Shaping an antibody Fv against a Bacteroidales PqqD family protein

The starting design is an antibody Fv that sits against a mostly helical face of a PqqD family protein from Bacteroidales. Every structure and binding outcome described here is predicted by computer, and none is measured. Residues are numbered sequentially along each chain, with HC and LC marking the antibody's heavy and light chains.

Target: MKIKEGYKIRNIAGEHVIVSIGTLNVNLTKVVSLNPSSVWLWEQLSGTEFDAGRVADLLTEHYEVERPTALADAETWIAQLRKAELIEE

Starting design: VH: QVQLVQSGAEVKKPGASVKVSCKGSGYDFTALWIHWVRQAPGQRLEWIGEIHLKSGVTKYNQKFKGRVTLTVDISASTAYMELSSLRSEDTAVYYCARAEGILSPPDFDIWGQGTLVTVSS VL: DVVMTQSPLSLPVTPGEPASISCRSSQSLDSKRGPNEFNWYLQKPGQSPQLLIYGVSNRASGVPDRFSGSGSGTDFTLKISRVEAEDVGVYYCMQARGRRLTFGQGTKVEIK

Structure prediction before any mutation:
């Protein structure tokens, strides 16, 4: 899967929000509050092809976390992006 | 409105089990970790464990290993904590709390109202 | 496990006075990404705990600016610049490093 092109992260009133670039005003709000780890994952994976395993690998390499926890968080992050229609399968 | 609503107070005898429910509403229940924390009378808060609601992945405080089981019913938007082989020392208020986001410290922004479990002979 | 030790355990105050609560961890909470695995909670009488400060120094939504947090390593402090009657309750520090959560003993703040 890949993150769709045409979106960027903006800091609005202390909240990291994903916004559409251009005329598309579709479902900006399903990932309204990105915590620092979610922003970091977006920055690492933007422009790449990935799966939940790759996301979990990044989390275990960067954070003090066990792989089962990292995989659960990877699936949550992906599910949030899918719900916001930000994933290209 | 975002809420966690817990089941009612319970009175149990030593050696029994208790199962406390935590029902979420007003948000996407599956995108979260639910943590369980207890407070015995006059004691500090004590972390029991956590469960990822979509995957069912759990982590337990070793103090409770073998006596606690965390589960989830996604269709009912409900998490459960079951504590077995109850002792009088398990008398406490049991809370569920949500933590949102990945790998951040649990920022427990929403707590259930608490469930009093009394263990007496 | 990381042991969290609060001081004082009881803190009687007069409204309008400042208050300060200390929390010490048995090992450093510092990381390459900063000391963001440390929170403060307030439990008002008869209520569930509520998030007060997260990531050492960030106020949770709706928390007045009279509350401030600071610290690093093993030493952390919560300050209330002017205590109000609504601030009574038990204050707990918490650490979450490695997803293995431990709380301090609590500091009971009450009006004398």
């Amino acid at each position: 899967m890949k993150i769709k092109e045409g979106y960027k992260i903006r800091n609005i009133a202390g909240e990291h929000v994903i916004v559409s670039i251009g005329t598309l005003n579709v479902n900006l709000t399903k990932v309204v509050s990105l915590n620092p780890s979610s922003v970091w994952l977006w920055e690492q994976l933007s422009g790449t092809e990935f799966d939940a395993g790759r996301v979990a690998d990044l989390l275990t390499e960067h954070y003090e976390v066990e792989r089962p926890t990292a995989l659960a968080d990877a699936e949550t992050w992906i599910a949030q992006l899918r719900k916001a229609e930000l994933i290209e399968e | 409105q975002v809420q966690l609503v817990q089941s009612g107070a319970e009175v149990k005898k030593p050696g029994a089990s208790v199962k406390v429910s935590c029902k979420g509403s007003g948000y996407d229940f599956t995108a979260l970790w639910i943590h369980w924390v207890r407070q015995a009378p006059g004691q500090r808060l004590e972390w029991i464990g956590e469960i990822h609601l979509k995957s069912g992945v759990t982590k337990y405080n070793q103090k409770f290993k073998g006596r606690v089981t965390l589960t989830v019913d996604i269709s009912a938007s409900t998490a459960y904590m079951e504590l077995s082989s109850l002792r009088s020392e398990d008398t406490a208020v049991y809370y569920c709390a949500r933590a949102e986001g990945i790998l951040s410290p649990p920022d427990f922004d929403i707590w259930g109202q608490g469930t009093l479990v009394t263990v007496s002979s | 496990d990381v042991v969290m030790t609060q001081s004082p355990l009881s803190l009687p105050v007069t409204p309008g006075e400042p208050a300060s609560i200390s929390c010490r961890s048995s090992q450093s909470l510092d990381s390459k990404r900063g000391p963001n695995e440390f929170n403060w909670y307030l439990q008002k009488p008869g209520q569930s705990p509520q998030l007060l400060i997260y990531g050492v120094s960030n106020r949770a939504s709706g928390v007045p600016d009279r509350f401030s947090g600071s610290g690093s390593g093993t030493d952390f402090t919560l300050k209330i610049s002017r205590v109000e009657a609504e601030d009574v309750g038990v204050y707990y520090c918490m650490q979450a490093r490695g997803r293995r959560l431990t709380f301090g003993q609590g500091t009971k703040v009450e009006i004398k």

HC Trp33, His52 and Val57 line the target helix that includes Pro68, Thr69 and Ala72, with the tryptophan hydrogen bonding to target Asp73 and the histidine to target Thr76. From CDR-H3, HC Ile102 reaches target Ser38, Asp73 and Trp77, while HC Leu103 rests against target Leu59, Tyr63 and Val65. LC Arg33 meets target His62, LC Arg97 forms a salt bridge with target Glu64, and LC Arg99 lies against target Thr69.

Step 1. What does HC D28S/LC R99G do?

Result: Predicted affinity falls, and the starting design remains the working design. HC Asp28 has no lasting target contact, whereas glycine at LC 99 removes the side chain that meets target Thr69. That loss is a plausible cause, but the replacements come together and the variant cannot be placed reliably.

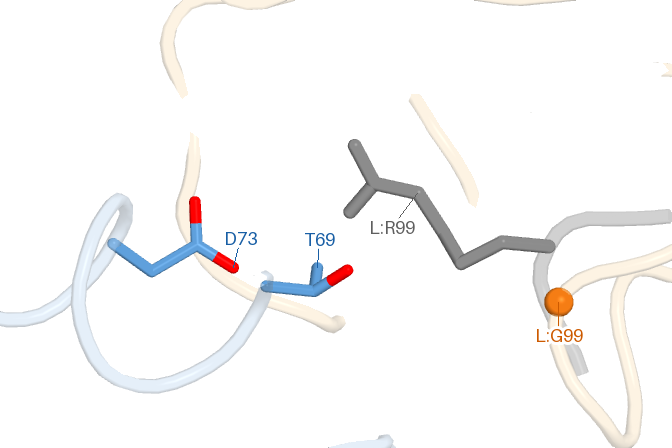
LC R99G near target Thr69 and Asp73, with the old side chain gray, the new one orange and target residues blue. In every panel, a dashed line is a polar contact in that particular model; some don't hold up in repeat predictions, and the text doesn't count them.

Step 2. How does HC V57Y/I102R fare?

Result: The pair is expected to hurt and is dropped. HC Val57 touches target Pro68 and Ala72, and HC Ile102 leans on target Trp77. A bulky ring and a long cation may suit these nonpolar surfaces poorly, although no dependable complex emerges to show it.

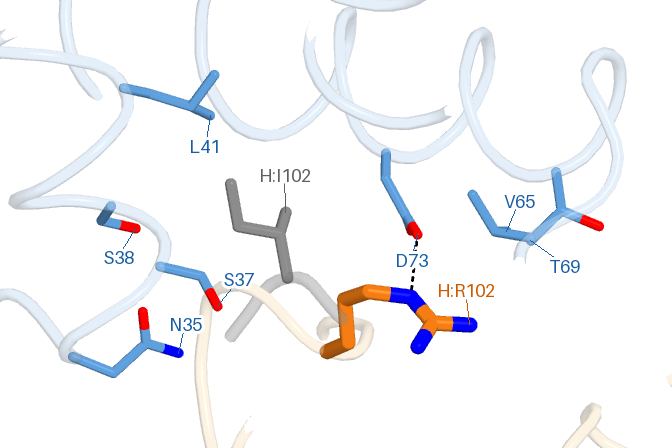
HC I102R with target Ser37, Ser38, Leu41 and Asp73.

Step 3. What follows from HC L53P/LC R33K?

Result: Predicted affinity rises, and this becomes the working design. LC Lys33 keeps the arginine's contact with target His62 and adds target Tyr63. The backbones of LC Gly34 and target His62 now hydrogen bond, while HC Leu103 loses its backbone bond to target Asp73. HC 53 has no stable contact before or after, though proline may stiffen CDR-H2. Either replacement could be responsible.

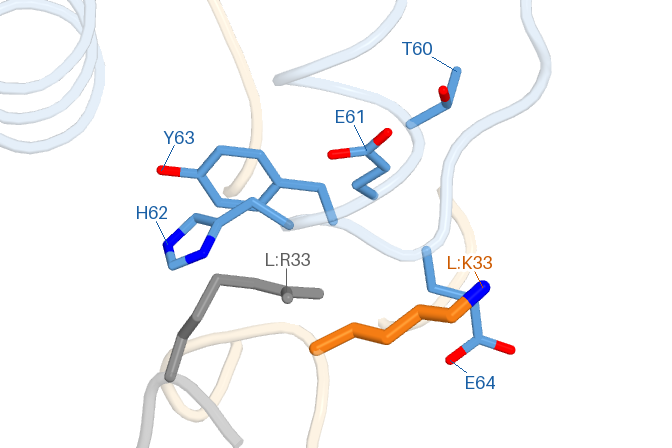
LC R33K near target His62 and Tyr63, with the old binder overlaid on the new pose.

Step 4. What happens with HC I102K/LC R97N?

Result: This variant is predicted to bind much more weakly and is set aside. A charge replaces the isoleucine that now lies against target Thr76 and Trp77, and neutral asparagine cannot reproduce the salt bridge to target Glu64. Both may matter, but the new contacts are uncertain.

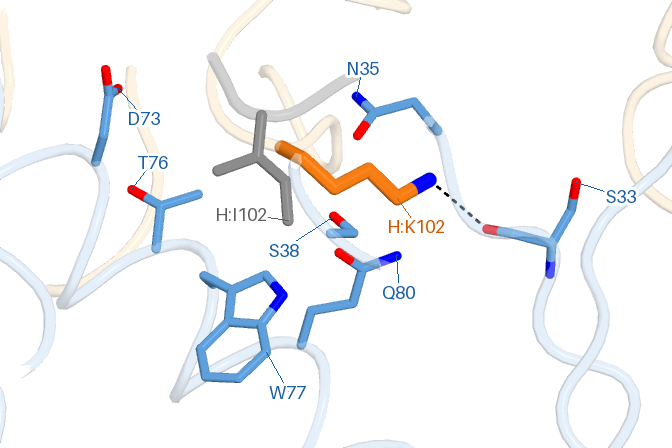
HC I102K beside target Asp73, Thr76 and Trp77.

Step 5. How does HC G101N/LC R99G compare with the working design?

Result: The predicted effect is strongly negative, so neither is kept. HC Gly101 only grazes target Asn35, but its flexibility may help shape CDR-H3. The LC arginine beside target Thr69 is removed again. Without a trustworthy pose, these explanations remain guesses.

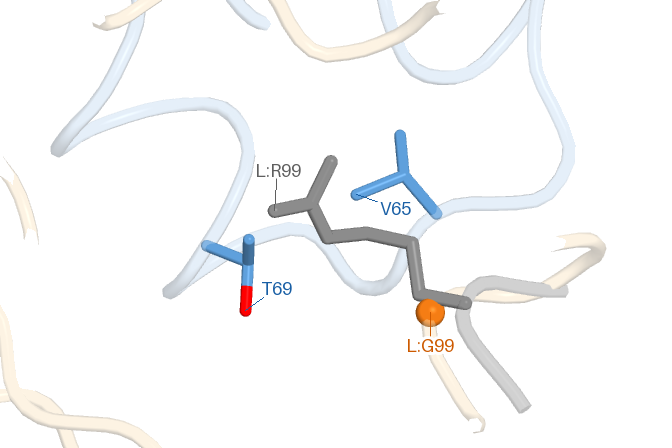
LC R99G with target Val65 and Thr69.

Step 6. What is the effect of HC W33M/S104D?

Result: Predicted affinity falls sharply, and the working design stands. Methionine lacks the ring NH that HC Trp33 offers target Asp73. HC Ser104 bonds to target Ser37 through its backbone, and aspartate brings a charge to that spot. The model finds no convincing arrangement for the pair.

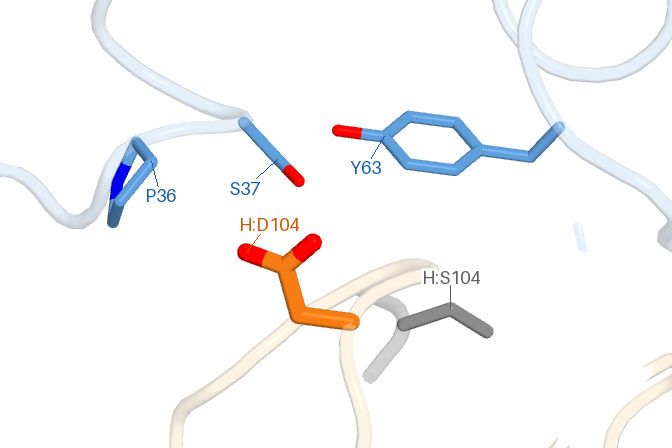
HC S104D near target Pro36, Ser37 and Tyr63, with the variant overlaid on the earlier pose.

Step 7. What does HC H52L do alone?

Result: By the model, the variant is less likely to bind, so histidine stays. HC His52 touches target Ala72 and hydrogen bonds to target Thr76. Leucine's side chain cannot form that bond, which suggests the polar ring matters, though the variant's placement is unresolved.

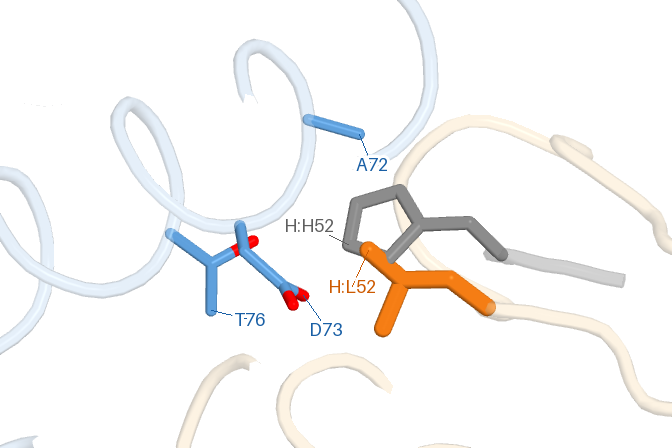
HC H52L beside target Ala72, Asp73 and Thr76.

Step 8. What comes of HC I102Y/LC R99Y?

Result: These replacements are expected to hurt badly and are discarded. Tyrosine may be too large for the isoleucine's place against target Thr76 and Trp77, and a rigid ring replaces the flexible, charged arginine by target Thr69. No reliable pose distinguishes the two effects.

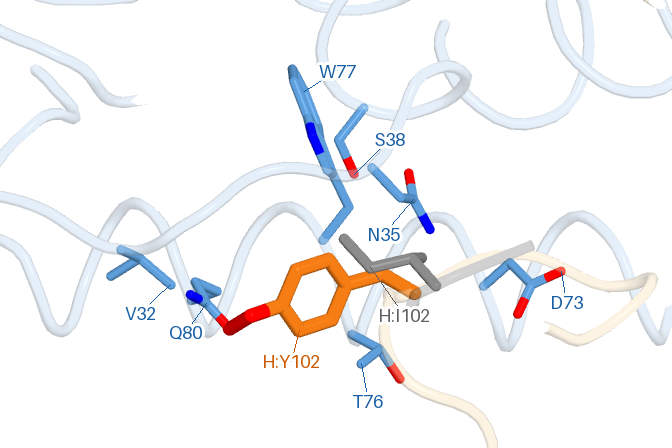
HC I102Y among target Asn35, Thr76, Trp77 and Gln80.

Step 9. And HC I102E/LC R99K, at the same positions?

Result: Predicted affinity falls steeply, and neither is carried forward. Lysine preserves the charge beside target Thr69, but glutamate puts an acid by target Trp77, with target Asp73 nearby. The binding geometry is unclear. A preference for isoleucine fits every HC 102 variant so far, although each includes another replacement.

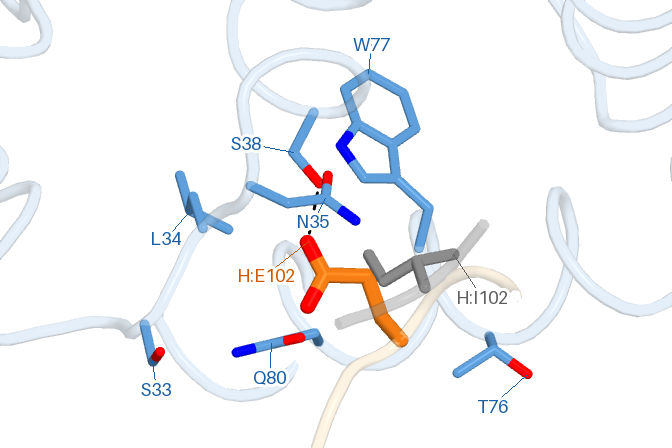
HC I102E with target Ser38, Thr76 and Trp77.

Step 10. How does the design respond to HC E100T?

Result: It is predicted to bind more tightly, and threonine joins the working design. HC Glu100 only brushes target Asn35, whereas HC Thr100 makes a backbone hydrogen bond to target Gln80 in a shifted pose. New hydrogen bonds link the HC Ala31 backbone to target Thr76, HC His52 to the target Ala72 backbone, and the HC Ile102 backbone to target Asn35. HC Trp33 loses its packing against target Asp73, and HC Lys59 its salt bridge to target Glu66. The smaller, neutral residue may let the whole interface settle differently.

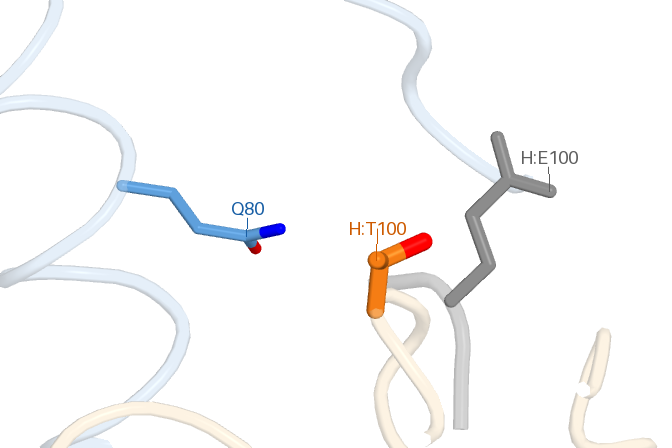
HC E100T and target Gln80, with the old binder overlaid on the new pose.

Step 11. Where does HC A31Q/W33T lead?

Result: The model makes binding far less likely, and the pair is dropped. HC Ala31 bonds to target Thr76 through its backbone, which glutamine could in principle also do. Threonine, however, is probably too short to cover target Thr69 and Ala72 and reach target Asp73 as tryptophan does. No credible complex is available to check this.

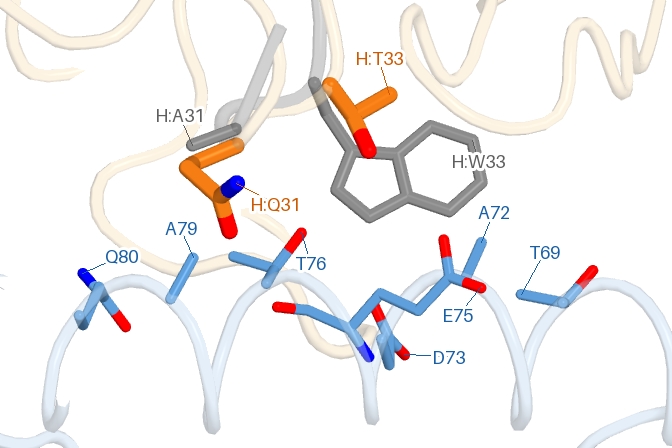
HC A31Q/W33T near target Thr69, Asp73, Thr76 and Ala79, with the variant overlaid on the earlier pose.

Step 12. What changes with HC H52F?

Result: The predicted effect is negative, and histidine is retained. Phenylalanine contacts target Ala72 and Glu75, and HC Lys54 gains a salt bridge to that glutamate, but the histidine's hydrogen bonds to target Ala72 and Thr76 disappear. Together with the leucine variant, this suggests that nonpolar contact cannot substitute for hydrogen bonding here.

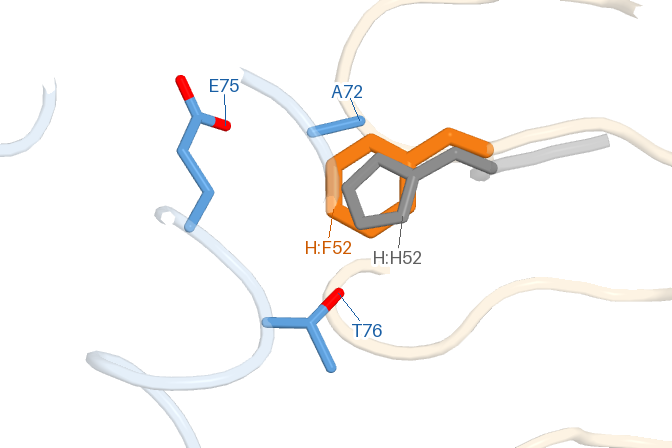
HC H52F beside target Ala72, Glu75 and Thr76.

Step 13. What does HC A31V/LC G34I bring?

Result: The pair is expected to help, and both enter the working design. HC Val31 keeps the backbone bond to target Thr76 and extends to target Ala79, a small nonpolar partner. LC Gly34 skims target Tyr63, while LC Ile34 has no persistent contact. Valine offers the more visible explanation, but its contribution is not isolated.

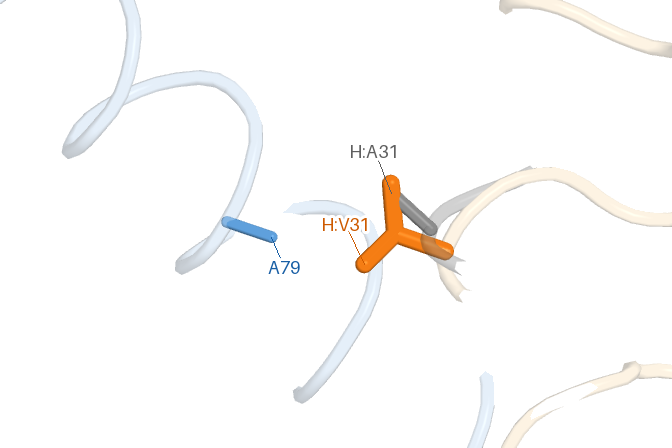
HC A31V next to target Ala79.

Step 14. How does HC L103W fare?

Result: The variant is predicted to bind more weakly, so leucine stays. Tryptophan still meets target Leu59, Tyr63 and Val65, adds target Thr69, and hydrogen bonds to target Ser37 and Asp73. Other contacts appear, including HC Ile102 with target Leu41, but that isoleucine loses its backbone bond to target Asn35, and LC Arg99 leaves target Thr69. The large ring may gain contact at its neighbours' expense.

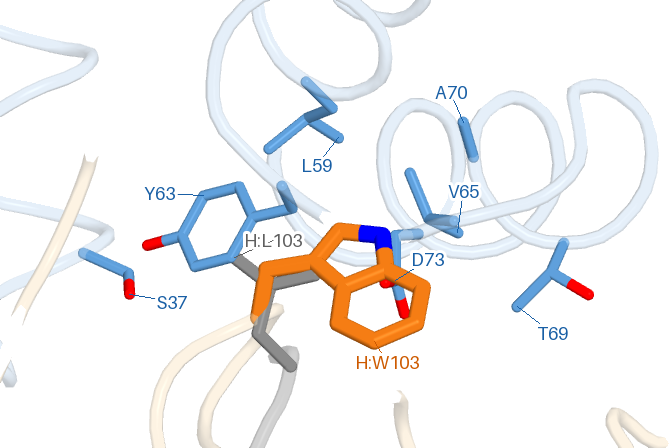
HC L103W among target Leu59, Tyr63, Val65 and Asp73.

Step 15. What happens with HC A99G?

Result: Predicted affinity falls, and alanine is kept. Neither residue holds a contact with the target, so the interface does not explain the outcome. Glycine may loosen the base of CDR-H3.

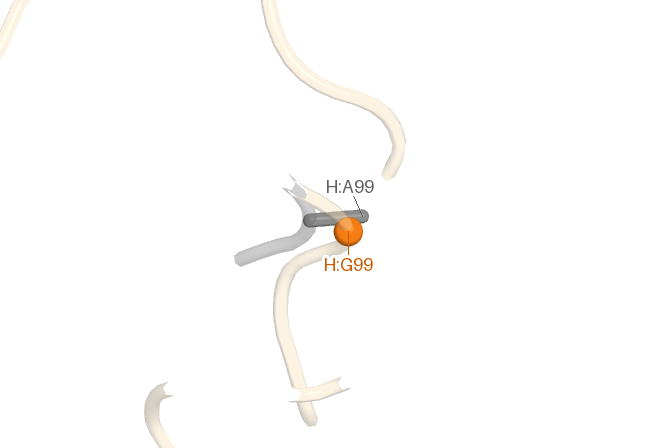
HC A99G, with no target residue close enough to draw.

Step 16. What is the effect of LC K33I/E37T?

Result: The predicted effect is strongly negative, leaving the working design unchanged. LC Lys33 lightly touches target His62, Tyr63 and Glu64, whereas isoleucine sits against target Trp40, His62 and Tyr63. Threonine loses the faint contact of LC Glu37 with target Asn35. LC Ile34 now meets target Tyr63, and LC Arg97 regains a salt bridge to target Glu64 that the working design lacks. These apparent gains leave the outcome unexplained.

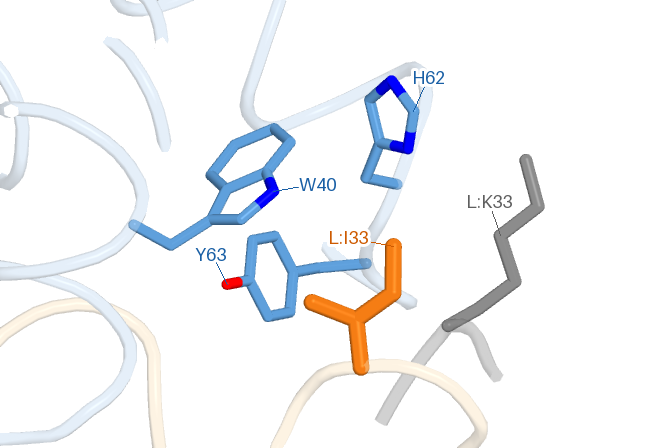
LC K33I near target Trp40, His62 and Tyr63, with the old binder overlaid on the new pose.

Step 17. What follows from HC I102L/L103Y?

Result: The pair is expected to hurt and is not adopted. HC Leu102 still touches target Asp73 and Trp77 but gives up target Ser37, Thr76 and the backbone bond to target Asn35. HC Tyr103 leaves the hydrophobic patch and merely brushes target Asn35 and Ser37. LC Ile34 gains target Tyr63, while LC Arg99 loses target Thr69. Shape seems to matter at this loop tip as well as hydrophobicity.

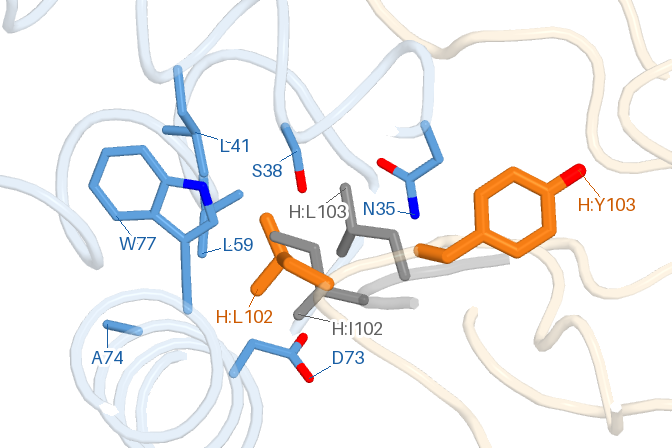
HC I102L/L103Y with target Asn35, Leu59, Asp73 and Trp77.

The best design overall is the working design from step 13, carrying HC A31V/L53P/E100T and LC R33K/G34I. By the model it is far more likely to bind than the starting design, and its interface is predicted with moderate confidence.

Final design: VH: QVQLVQSGAEVKKPGASVKVSCKGSGYDFTVLWIHWVRQAPGQRLEWIGEIHPKSGVTKYNQKFKGRVTLTVDISASTAYMELSSLRSEDTAVYYCARATGILSPPDFDIWGQGTLVTVSS VL: DVVMTQSPLSLPVTPGEPASISCRSSQSLDSKKIPNEFNWYLQKPGQSPQLLIYGVSNRASGVPDRFSGSGSGTDFTLKISRVEAEDVGVYYCMQARGRRLTFGQGTKVEIK

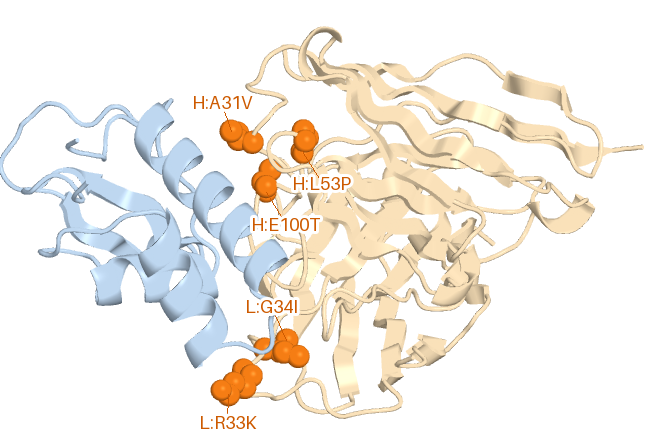
The whole final complex, with the target pale blue, the binder pale orange and side chains that differ from the start as orange spheres.

The predictions favor a binder whose heavy chain combines close nonpolar fit with hydrogen bonds along the target helix from Pro68 to Gln80. Tryptophan suits HC 33, covering target Thr69 and Ala72 while bonding to target Asp73. Histidine suits HC 52, bonding to target Ala72 and Thr76. Around them, aliphatic HC Val31, Leu32 and Val57 meet target Ala79, Gln80 and Pro68, respectively.

In CDR-H3, the predictions favor alanine over glycine at HC 99, neutral threonine over glutamate at HC 100, branched isoleucine at HC 102 against target Trp77, and leucine at HC 103 against target Leu59, Tyr63 and Val65. Arginine appears to suit LC 99, where it finishes against target Thr69 with a salt bridge to target Asp73. The preferences at HC 31, HC 33, HC 57, HC 102 and LC 99 rest on paired replacements and are less certain, and HC 32 is untested.

The predictions argue against purely nonpolar side chains at HC 52, smaller ones at HC 33, charges at HC 102, aromatic rings at HC 102 or 103, and removing the charges at LC 33 and 37 together. Extra contacts alone do not ensure higher predicted affinity, and the favored design keeps a compact aliphatic loop tip with its backbone hydrogen bonds intact.